User: The target is a transcriptional regulator, possibly one domain of it: MTIHTYTDLPLVDRAAFELACARHGFAPMQFDIRGEADPNDPEHGDMLIVRRGAWAQAYRIDARGQWLRQFEVDLNGRFFRQAPHA

The starting antibody Fv is: VH: QVQLQQSGPRLVRPSQTLSLTCAISGDSSSNSLYFVSWIRQSPSRGLEWLGRTLAAKNPLNDYAVSVKSRITVNPDTSRNQFTLQLNSVTPEDTALYYCARFPIKIRGSDDDYSAYWGQGTLVTVSS VL: QSALTQPASVSGSPGQSITISCTGTSSDIGGGNGVNWYQQHPDKAPKVLLYEDSKRPSGVSSRFSGSKSGNTASLTISGLQAEDQADYHCSSDSDDDLTVFGGGTKLTVL

Predicted structure:
């Protein structure tokens, strides 16, 4: 496993994550991000577990940054609660 | 069939550490992401969530505010075992303790919601 | 931490519908869609009946349904059967804690 915590993410991914948080009224520090092996492909696949409080969502990591688009959909859909800032 | 088997002492003296183990067995558990939670039950307080740990090599722990200063939940993924430690116990910690497994939502997955509970361990704290 | 409020007991006759309420605050029940309901028979561990306010795991009868209005969630059991006699608990995600429970409701089937 090549990613254990947030600081192990590429700088471009961290910047995009923080911008997504800002667009939806979240502080990036509210989230805990952990890397894990994909249970369906433990030799080659990686997952990110993104957690805010009680709410945890797992995303498959791909080369095209799809997880960040999925994460922003979840922010907009209030999976992680907290209403957007006015 | 996923099964959660609890073990640990049934009587603990005040000021000591309560330590319980939850062992998970059964097929298909390697194909899911989950938290192992500890929940206790007493007549006076009902069900109380105590904490959880991510069942993985890179653990993620969350603890209830009421016990946060005294609790540790430790995964041992090589043995698929999860240990609750509650320090400095008092008679108020007397309860039926459960471990439970709850799934983590995987984006894009249509997996069924599968929760599993241990059999419960009644722990009495007294001198 | 505030417990969620449930009635201590409810009763009904076979074939009737009953509803169990679970009241909290905007910091828990009213804040999202994280209410769970549990059934607990004597001397057994709780079993999840509903999650995310109203979703049923496979194997849970459609006689169990959930709803929420404001800070109050409700479990409805239709077509009441003798085996429904049990304790029923609610839980919610909370801004301050990850999970808070109600005090439980004893359902008696007459």
């Amino acid at each position: 496993m090549t990613i254990h915590t947030y600081t192990d993410l590429p700088l471009v991914d961290r910047a995009a994550f923080e911008l997504a948080c800002a667009r939806h009224g979240f502080a990036p520090m509210q989230f805990d991000i952990r890397g894990e092996a994909d249970p369906n492909d433990p030799e080659h696949g990686d997952m990110l577990i993104v957690r805010r409080g009680a709410w945890a969502q797992a995303y498959r990591i791909d080369a095209r940054g799809q997880w960040l688009r999925q994460f922003e959909v979840d922010l907009n859909g209030r999976f992680f609660r907290q209403a957007p800032h006015a | 069939q996923v099964q959660l088997q609890q073990s640990g002492p049934r009587l603990v003296r005040p000021s000591q550490t309560l330590s319980l183990t939850c062992a998970i067995s059964g097929d298909s558990s390697s194909n899911s992401l989950y938290f192992v939670s500890w929940i206790r039950q007493s007549p006076s307080r009902g069900l109380e969530w105590l904490g959880r740990t991510l069942a993985a090599k890179n653990p993620l722990n969350d603890y209830a505010v009421s016990v946060k200063s005294r609790i540790t939940v430790n995964p041992d993924t090589s043995r698929n075992q999860f240990t609750l430690q509650l320090n400095s116990v008092t008679p108020e910690d007397t309860a039926l303790y459960y471990c439970a497994r709850f799934p983590i939502k995987i984006r894009g997955s249509d997996d069924d919601y599968s929760a599993y509970w241990g059999q419960g361990t009644l722990v009495t704290v007294s001198s | 931490q505030s417990a969620l409020t449930q009635p201590a007991s409810v009763s009904g006759s076979p074939g009737q519908s009953i509803t169990i309420s679970c009241t909290g605050t905007s910091s828990d029940i009213g804040g999202g869609n994280g209410v769970n309901w549990y059934q607990q028979h004597p001397d057994k561990a709780p079993k999840v009946l509903l999650y995310e306010d109203s979703k049923r795991p496979s194997g849970v009868s459609s006689r169990f349904s959930g709803s929420k209005s404001g800070n109050t969630a409700s479990l409805t059991i239709s077509g009441l059967q003798a085996e429904d006699q049990a304790d029923y608990h609610c839980s919610s995600d909370s801004d301050d804690d990850l999970t808070v429970f109600g005090g439980g409701t004893k359902l008696t089937v007459l």

Every structure and binding outcome here is a prediction from a modeled interface, not a measurement. Numbering sequentially along each chain, what does light-chain G34P do?

Advisor: It ranks better and becomes the parent sequence. Glycine in CDR-L1 only grazes target R81, whereas proline rests against both R81 and W55. Light-chain D93 loses its polar bonds to those residues, but new hydrogen bonds appear, including a backbone link from light-chain S94 to target A54. The ring probably helps by covering the tryptophan and stiffening the loop.

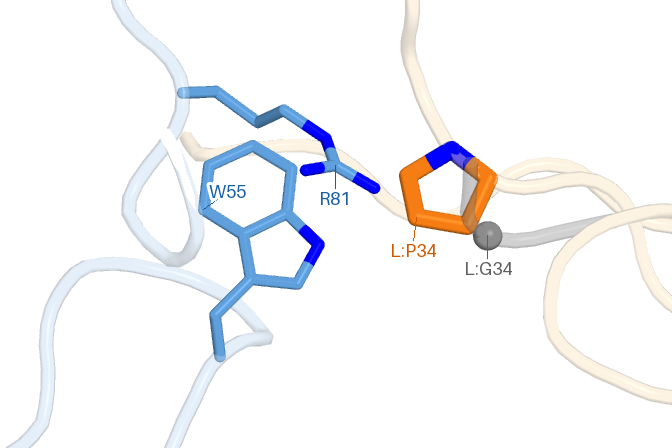
Light-chain G34P beside target W55 and R81, with the old residue gray, the new orange and the target blue. These views use one predicted model apiece and draw its polar contacts as dashes; the text follows the consensus of the predictions, so the two can differ.

User: What about heavy-chain K57R/R107H with light-chain D95E?

Advisor: The combination is computed to be favorable and is carried forward. In CDR-H2, arginine adds salt bridges to target E36 and D46 and a hydrogen bond to the target I3 backbone. In CDR-H3, histidine trades a salt bridge with target D74 for a hydrogen bond and reaches target V73. Light-chain E95 preserves the bridge to target R52. Arginine's broad charged tip plausibly suits the acidic patch, though this round isolates no substitution.

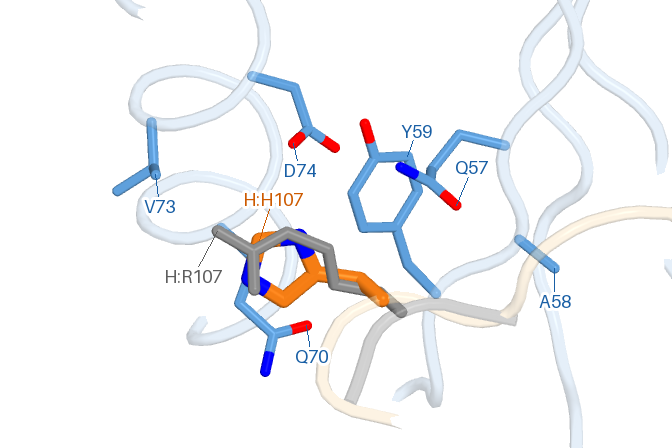
Heavy-chain R107H among target Q57, Y59, Q70, V73 and D74.

User: How does heavy-chain L60N/I104V with light-chain E95P fare?

Advisor: It ranks worse, so the parent sequence stays. Heavy-chain N60 gains a hydrogen bond to target D32 but gives up leucine's contact with target R51. The shorter valine withdraws from target A56 and Q57, and proline cannot keep the salt bridge to target R52. Any of these losses could matter.

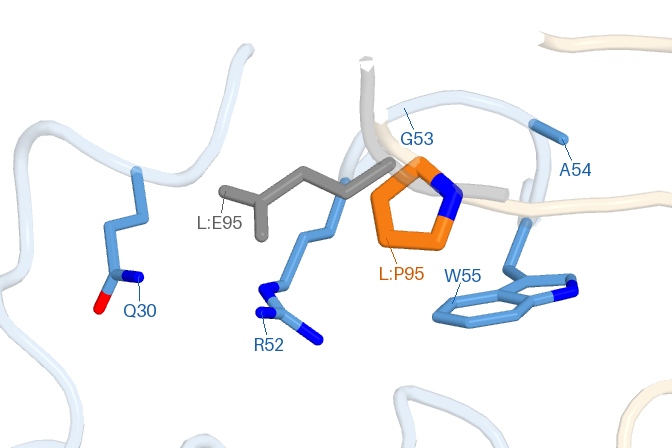
Light-chain E95P near target R52, A54 and W55.

User: And light-chain P34F?

Advisor: It is predicted to be neutral, and proline stays. Phenylalanine still lies against target W55 and also reaches F79, while heavy-chain R57 loses its bonds to target I3 and D46. Either ring seems sufficient to cover the tryptophan.

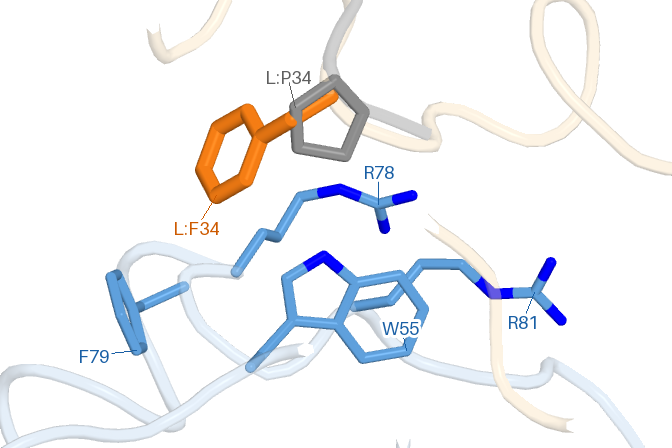
Light-chain P34F with target W55, R78, F79 and R81.

User: What happens with heavy-chain N31H?

Advisor: The ranking is about the same, and the substitution is not kept. Both side chains touch target P39 from CDR-H1, so histidine apparently adds little.

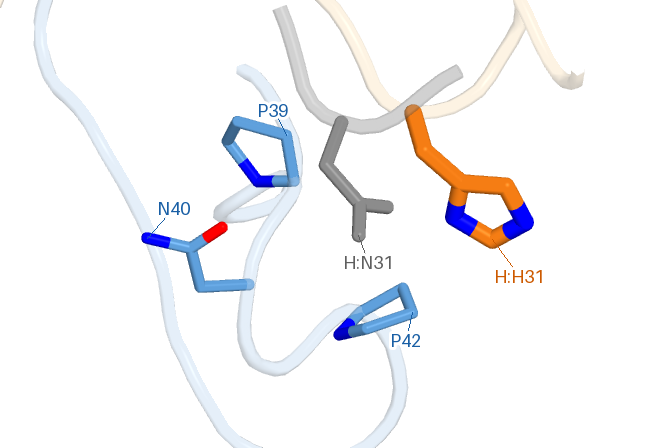
Heavy-chain N31H near target P39, N40 and P42.

User: What does heavy-chain L33F/R52T do?

Advisor: This is a better predicted binder and the new parent sequence. In CDR-H1, phenylalanine keeps leucine's contacts with target P39 and M47 and extends to E36, I49 and A58. In CDR-H2, threonine makes no steady contact, giving up hydrogen bonds to the target G53 and A54 backbone but removing a positive charge beside target R51. Fuller hydrophobic packing, less repulsion or both may explain the gain.

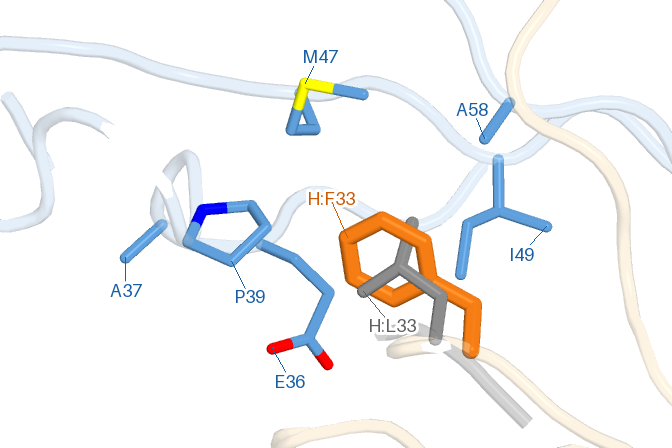
Heavy-chain L33F among target E36, P39, M47, I49 and A58.

User: How about heavy-chain S32V/L60A/I106L?

Advisor: The set is computed to be unfavorable and is dropped. Valine loses serine's contact with target P39, and alanine is too short to lie against target D32 and R51 as leucine does. Heavy-chain L106 keeps target M47 and adds A58 and Y59, which apparently does not compensate.

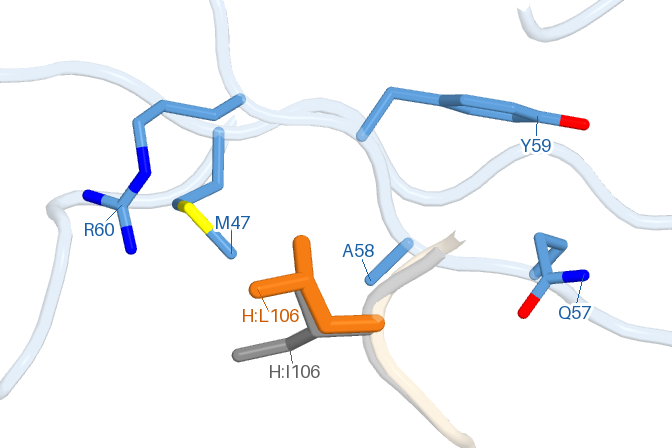
Heavy-chain I106L beside target M47, A58 and Y59.

User: And heavy-chain A56Y/H107R with light-chain S94L?

Advisor: That ranks far worse than the parent sequence, which stands. The direct contacts do not explain it: tyrosine still meets target E36, arginine restores the salt bridge to target D74, and leucine keeps the backbone bond to target A54. Heavy-chain contacts with target I3, P39 and I49 are lost elsewhere, so the added bulk may shift the fit.

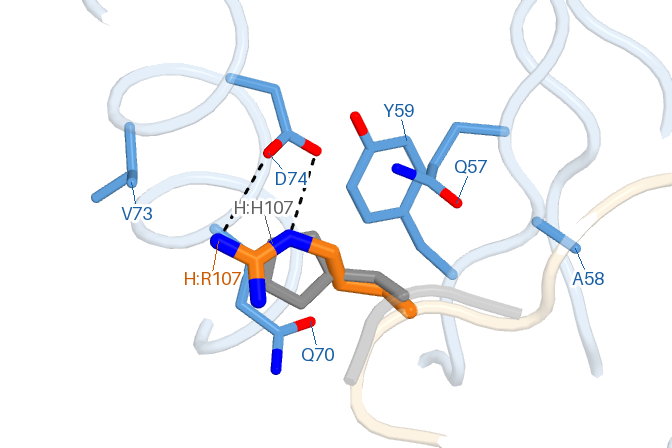
Heavy-chain H107R among target Q57, Y59, Q70 and D74.

User: What comes of heavy-chain R57H/H107L with light-chain N33R?

Advisor: It is a far poorer predicted binder and is set aside. The variant cannot be placed reliably on the target, so its contacts are unknown. In the parent sequence, heavy-chain R57 bonds to the target I3 and G35 backbone, heavy-chain H107 bonds to target D74, and light-chain N33 touches target W55. Histidine lacks arginine's reach and leucine has no polar side chain, but the cause remains uncertain.

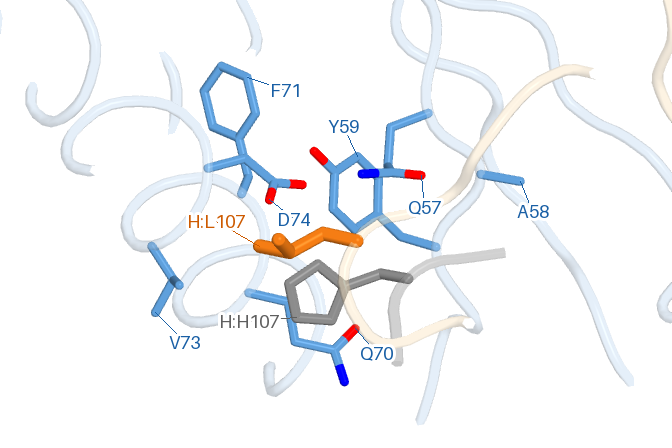
Heavy-chain H107L laid onto the parent sequence's pose, near target Q57, Y59, Q70 and D74.

User: What about light-chain N33M/S94Y?

Advisor: The pair is predicted to be deleterious and is not adopted. Methionine keeps target W55 and adds R81, but tyrosine in CDR-L3 loses the backbone bond to target A54 and only skims the surface. That lost bond may outweigh the extra packing.

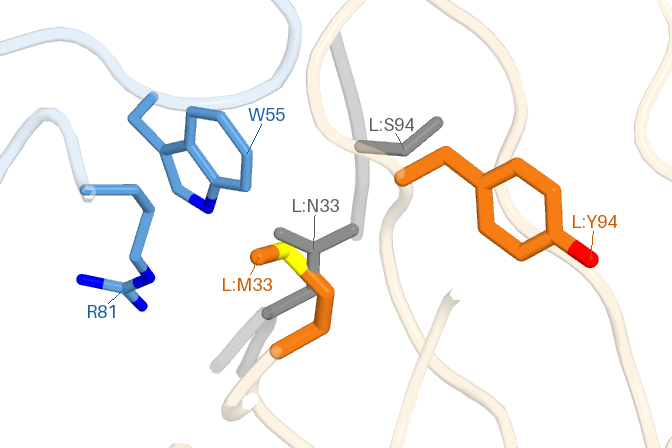
Light-chain N33M/S94Y with target W55 and R81.

User: And light-chain G31R/G32S/S94E?

Advisor: This round ranks about level, leaving the parent sequence in place. Light-chain position 31 remains peripheral, and light-chain S32 loses glycine's backbone bond to target R81. Glutamate retains the backbone bond to target A54, so a longer side chain seems tolerable in this combination.

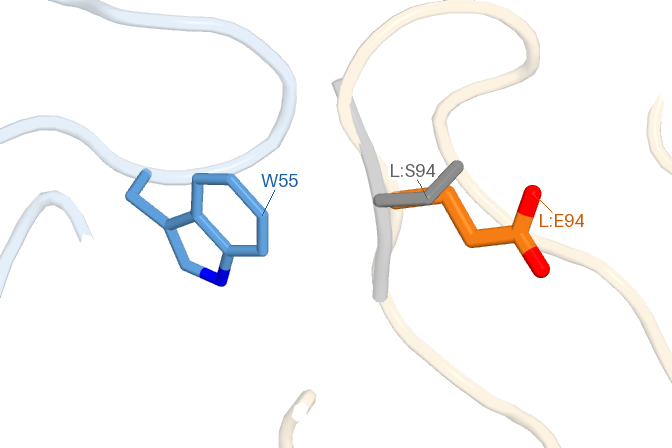
Light-chain S94E near target W55.

User: What does light-chain S94D do alone?

Advisor: It is computed to be strongly unfavorable, so serine stays. The backbone bond to target A54 disappears, as does the salt bridge from neighboring light-chain E95 to target R52. Since glutamate is tolerated in the previous round, charge alone is an unlikely cause. Aspartate holds its carboxylate closer to the backbone and may distort the loop.

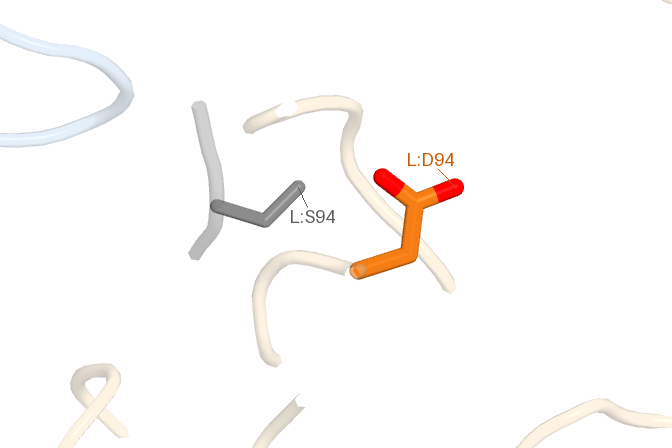
Light-chain S94D with the earlier binder laid onto the new pose and no target residue close enough to draw.

User: How does heavy-chain R57K compare?

Advisor: It ranks far worse, and arginine is retained. Lysine still contacts target E36 but loses the hydrogen bonds to the target I3 and G35 backbone and the contact with H4. The CDR-L3 bonds to target A54 and R52 also go. As the charge is unchanged, arginine's flat shape and ability to donate hydrogen bonds in several directions probably matter.

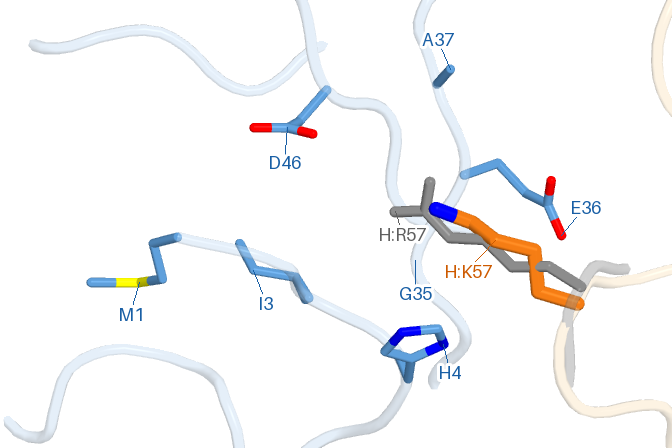
Heavy-chain R57K among target I3, H4, G35 and E36.

User: What about heavy-chain I104W with light-chain D93W?

Advisor: They are predicted to be strongly deleterious and are discarded. No dependable bound arrangement emerges. In the parent sequence, isoleucine sits against target I49, A56 and Q57, and aspartate against target A54 and W55. One or both sites may lack room for tryptophan.

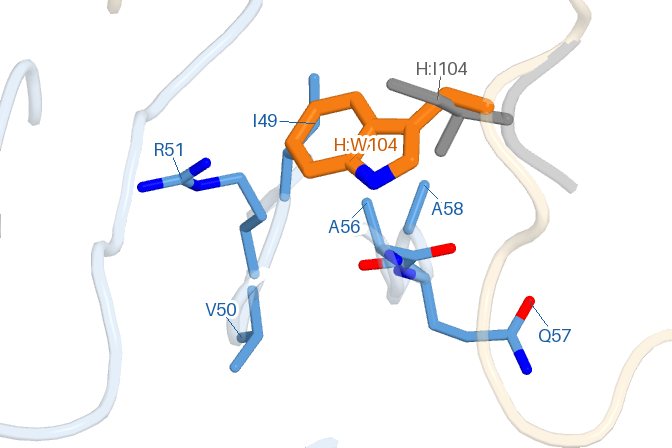
Heavy-chain I104W laid onto the parent sequence's pose, near target I49, A56 and Q57.

User: And heavy-chain R57K/I106V with light-chain E95D?

Advisor: This is a poorer predicted binder and is not kept. Valine still touches target M47, and aspartate keeps the bridge to target R52 while adding contact with W55. Lysine again lacks the bonds to target I3 and G35, making it the likeliest cause, although the drop is smaller than with lysine alone.

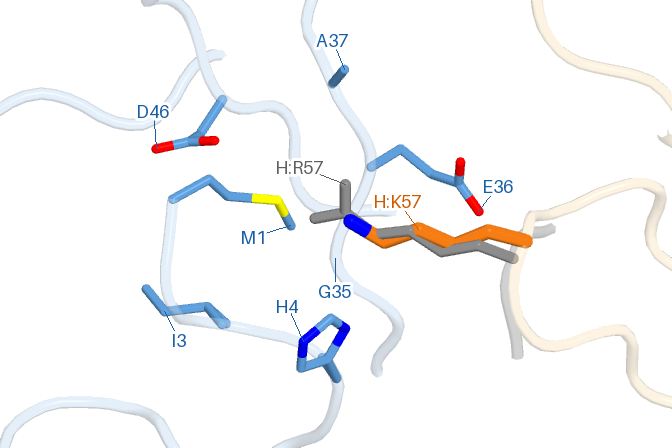
Heavy-chain R57K beside target I3, G35, E36 and D46.

User: What does heavy-chain K105I do?

Advisor: It ranks far worse, so lysine stays. Both residues make the same backbone bond to target A58, leaving the result unexplained locally. Elsewhere, heavy-chain R57 loses its bond to target G35, and some light-chain packing against target W55 and R81 disappears. Branching near the backbone or the lost charge may alter how CDR-H3 seats the antibody.

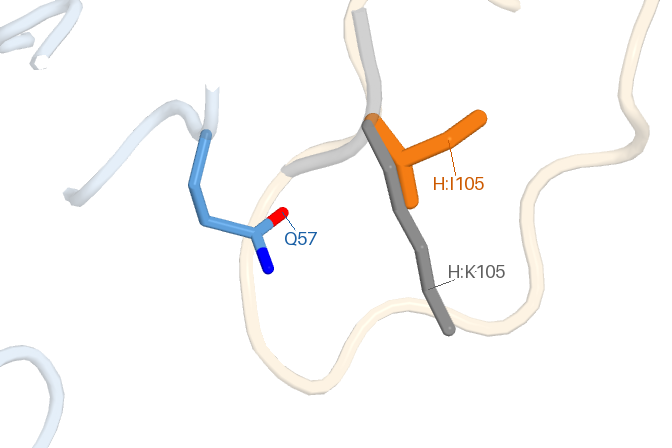
Heavy-chain K105I next to target Q57.

User: Which design ranks best overall?

Advisor: The one carrying heavy-chain L33F/R52T/K57R/R107H and light-chain G34P/D95E, a far better predicted binder than the start: VH: QVQLQQSGPRLVRPSQTLSLTCAISGDSSSNSFYFVSWIRQSPSRGLEWLGTTLAARNPLNDYAVSVKSRITVNPDTSRNQFTLQLNSVTPEDTALYYCARFPIKIHGSDDDYSAYWGQGTLVTVSS VL: QSALTQPASVSGSPGQSITISCTGTSSDIGGGNPVNWYQQHPDKAPKVLLYEDSKRPSGVSSRFSGSKSGNTASLTISGLQAEDQADYHCSSDSEDDLTVFGGGTKLTVL

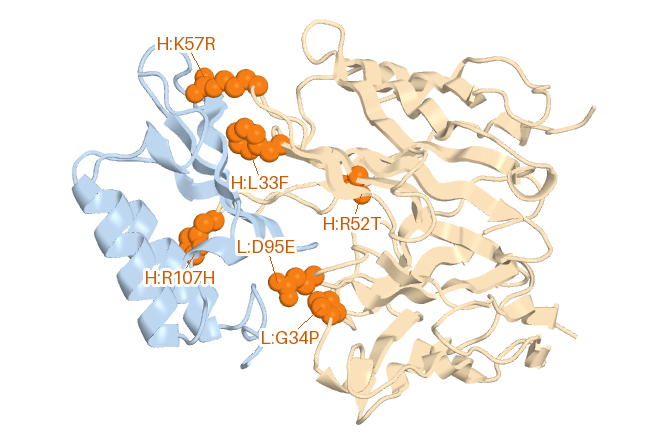
The final complex, with the target pale blue, the binder pale orange and the changed side chains as orange spheres.

User: What does this target want from a binder?

Advisor: The predictions favor arginine at heavy-chain 57, bonding to the target I3 and G35 backbone, and a ring at light-chain 34 against target W55. As a pair, they favor an aromatic at heavy-chain 33 over target P39, M47 and I49 and a small uncharged residue at heavy-chain 52.

With less direct evidence, they favor medium-sized aliphatic residues at heavy-chain 60 and 104, a hydrogen-bond donor at heavy-chain 107 facing target D74, and an acid at light-chain 95 facing target R52. Heavy-chain K105 and light-chain S94, whose backbones pair with target A58 and A54 respectively, are worth keeping.

They disfavor lysine at heavy-chain 57, isoleucine at heavy-chain 105, aspartate at light-chain 94, and tryptophans placed together at heavy-chain 104 and light-chain 93.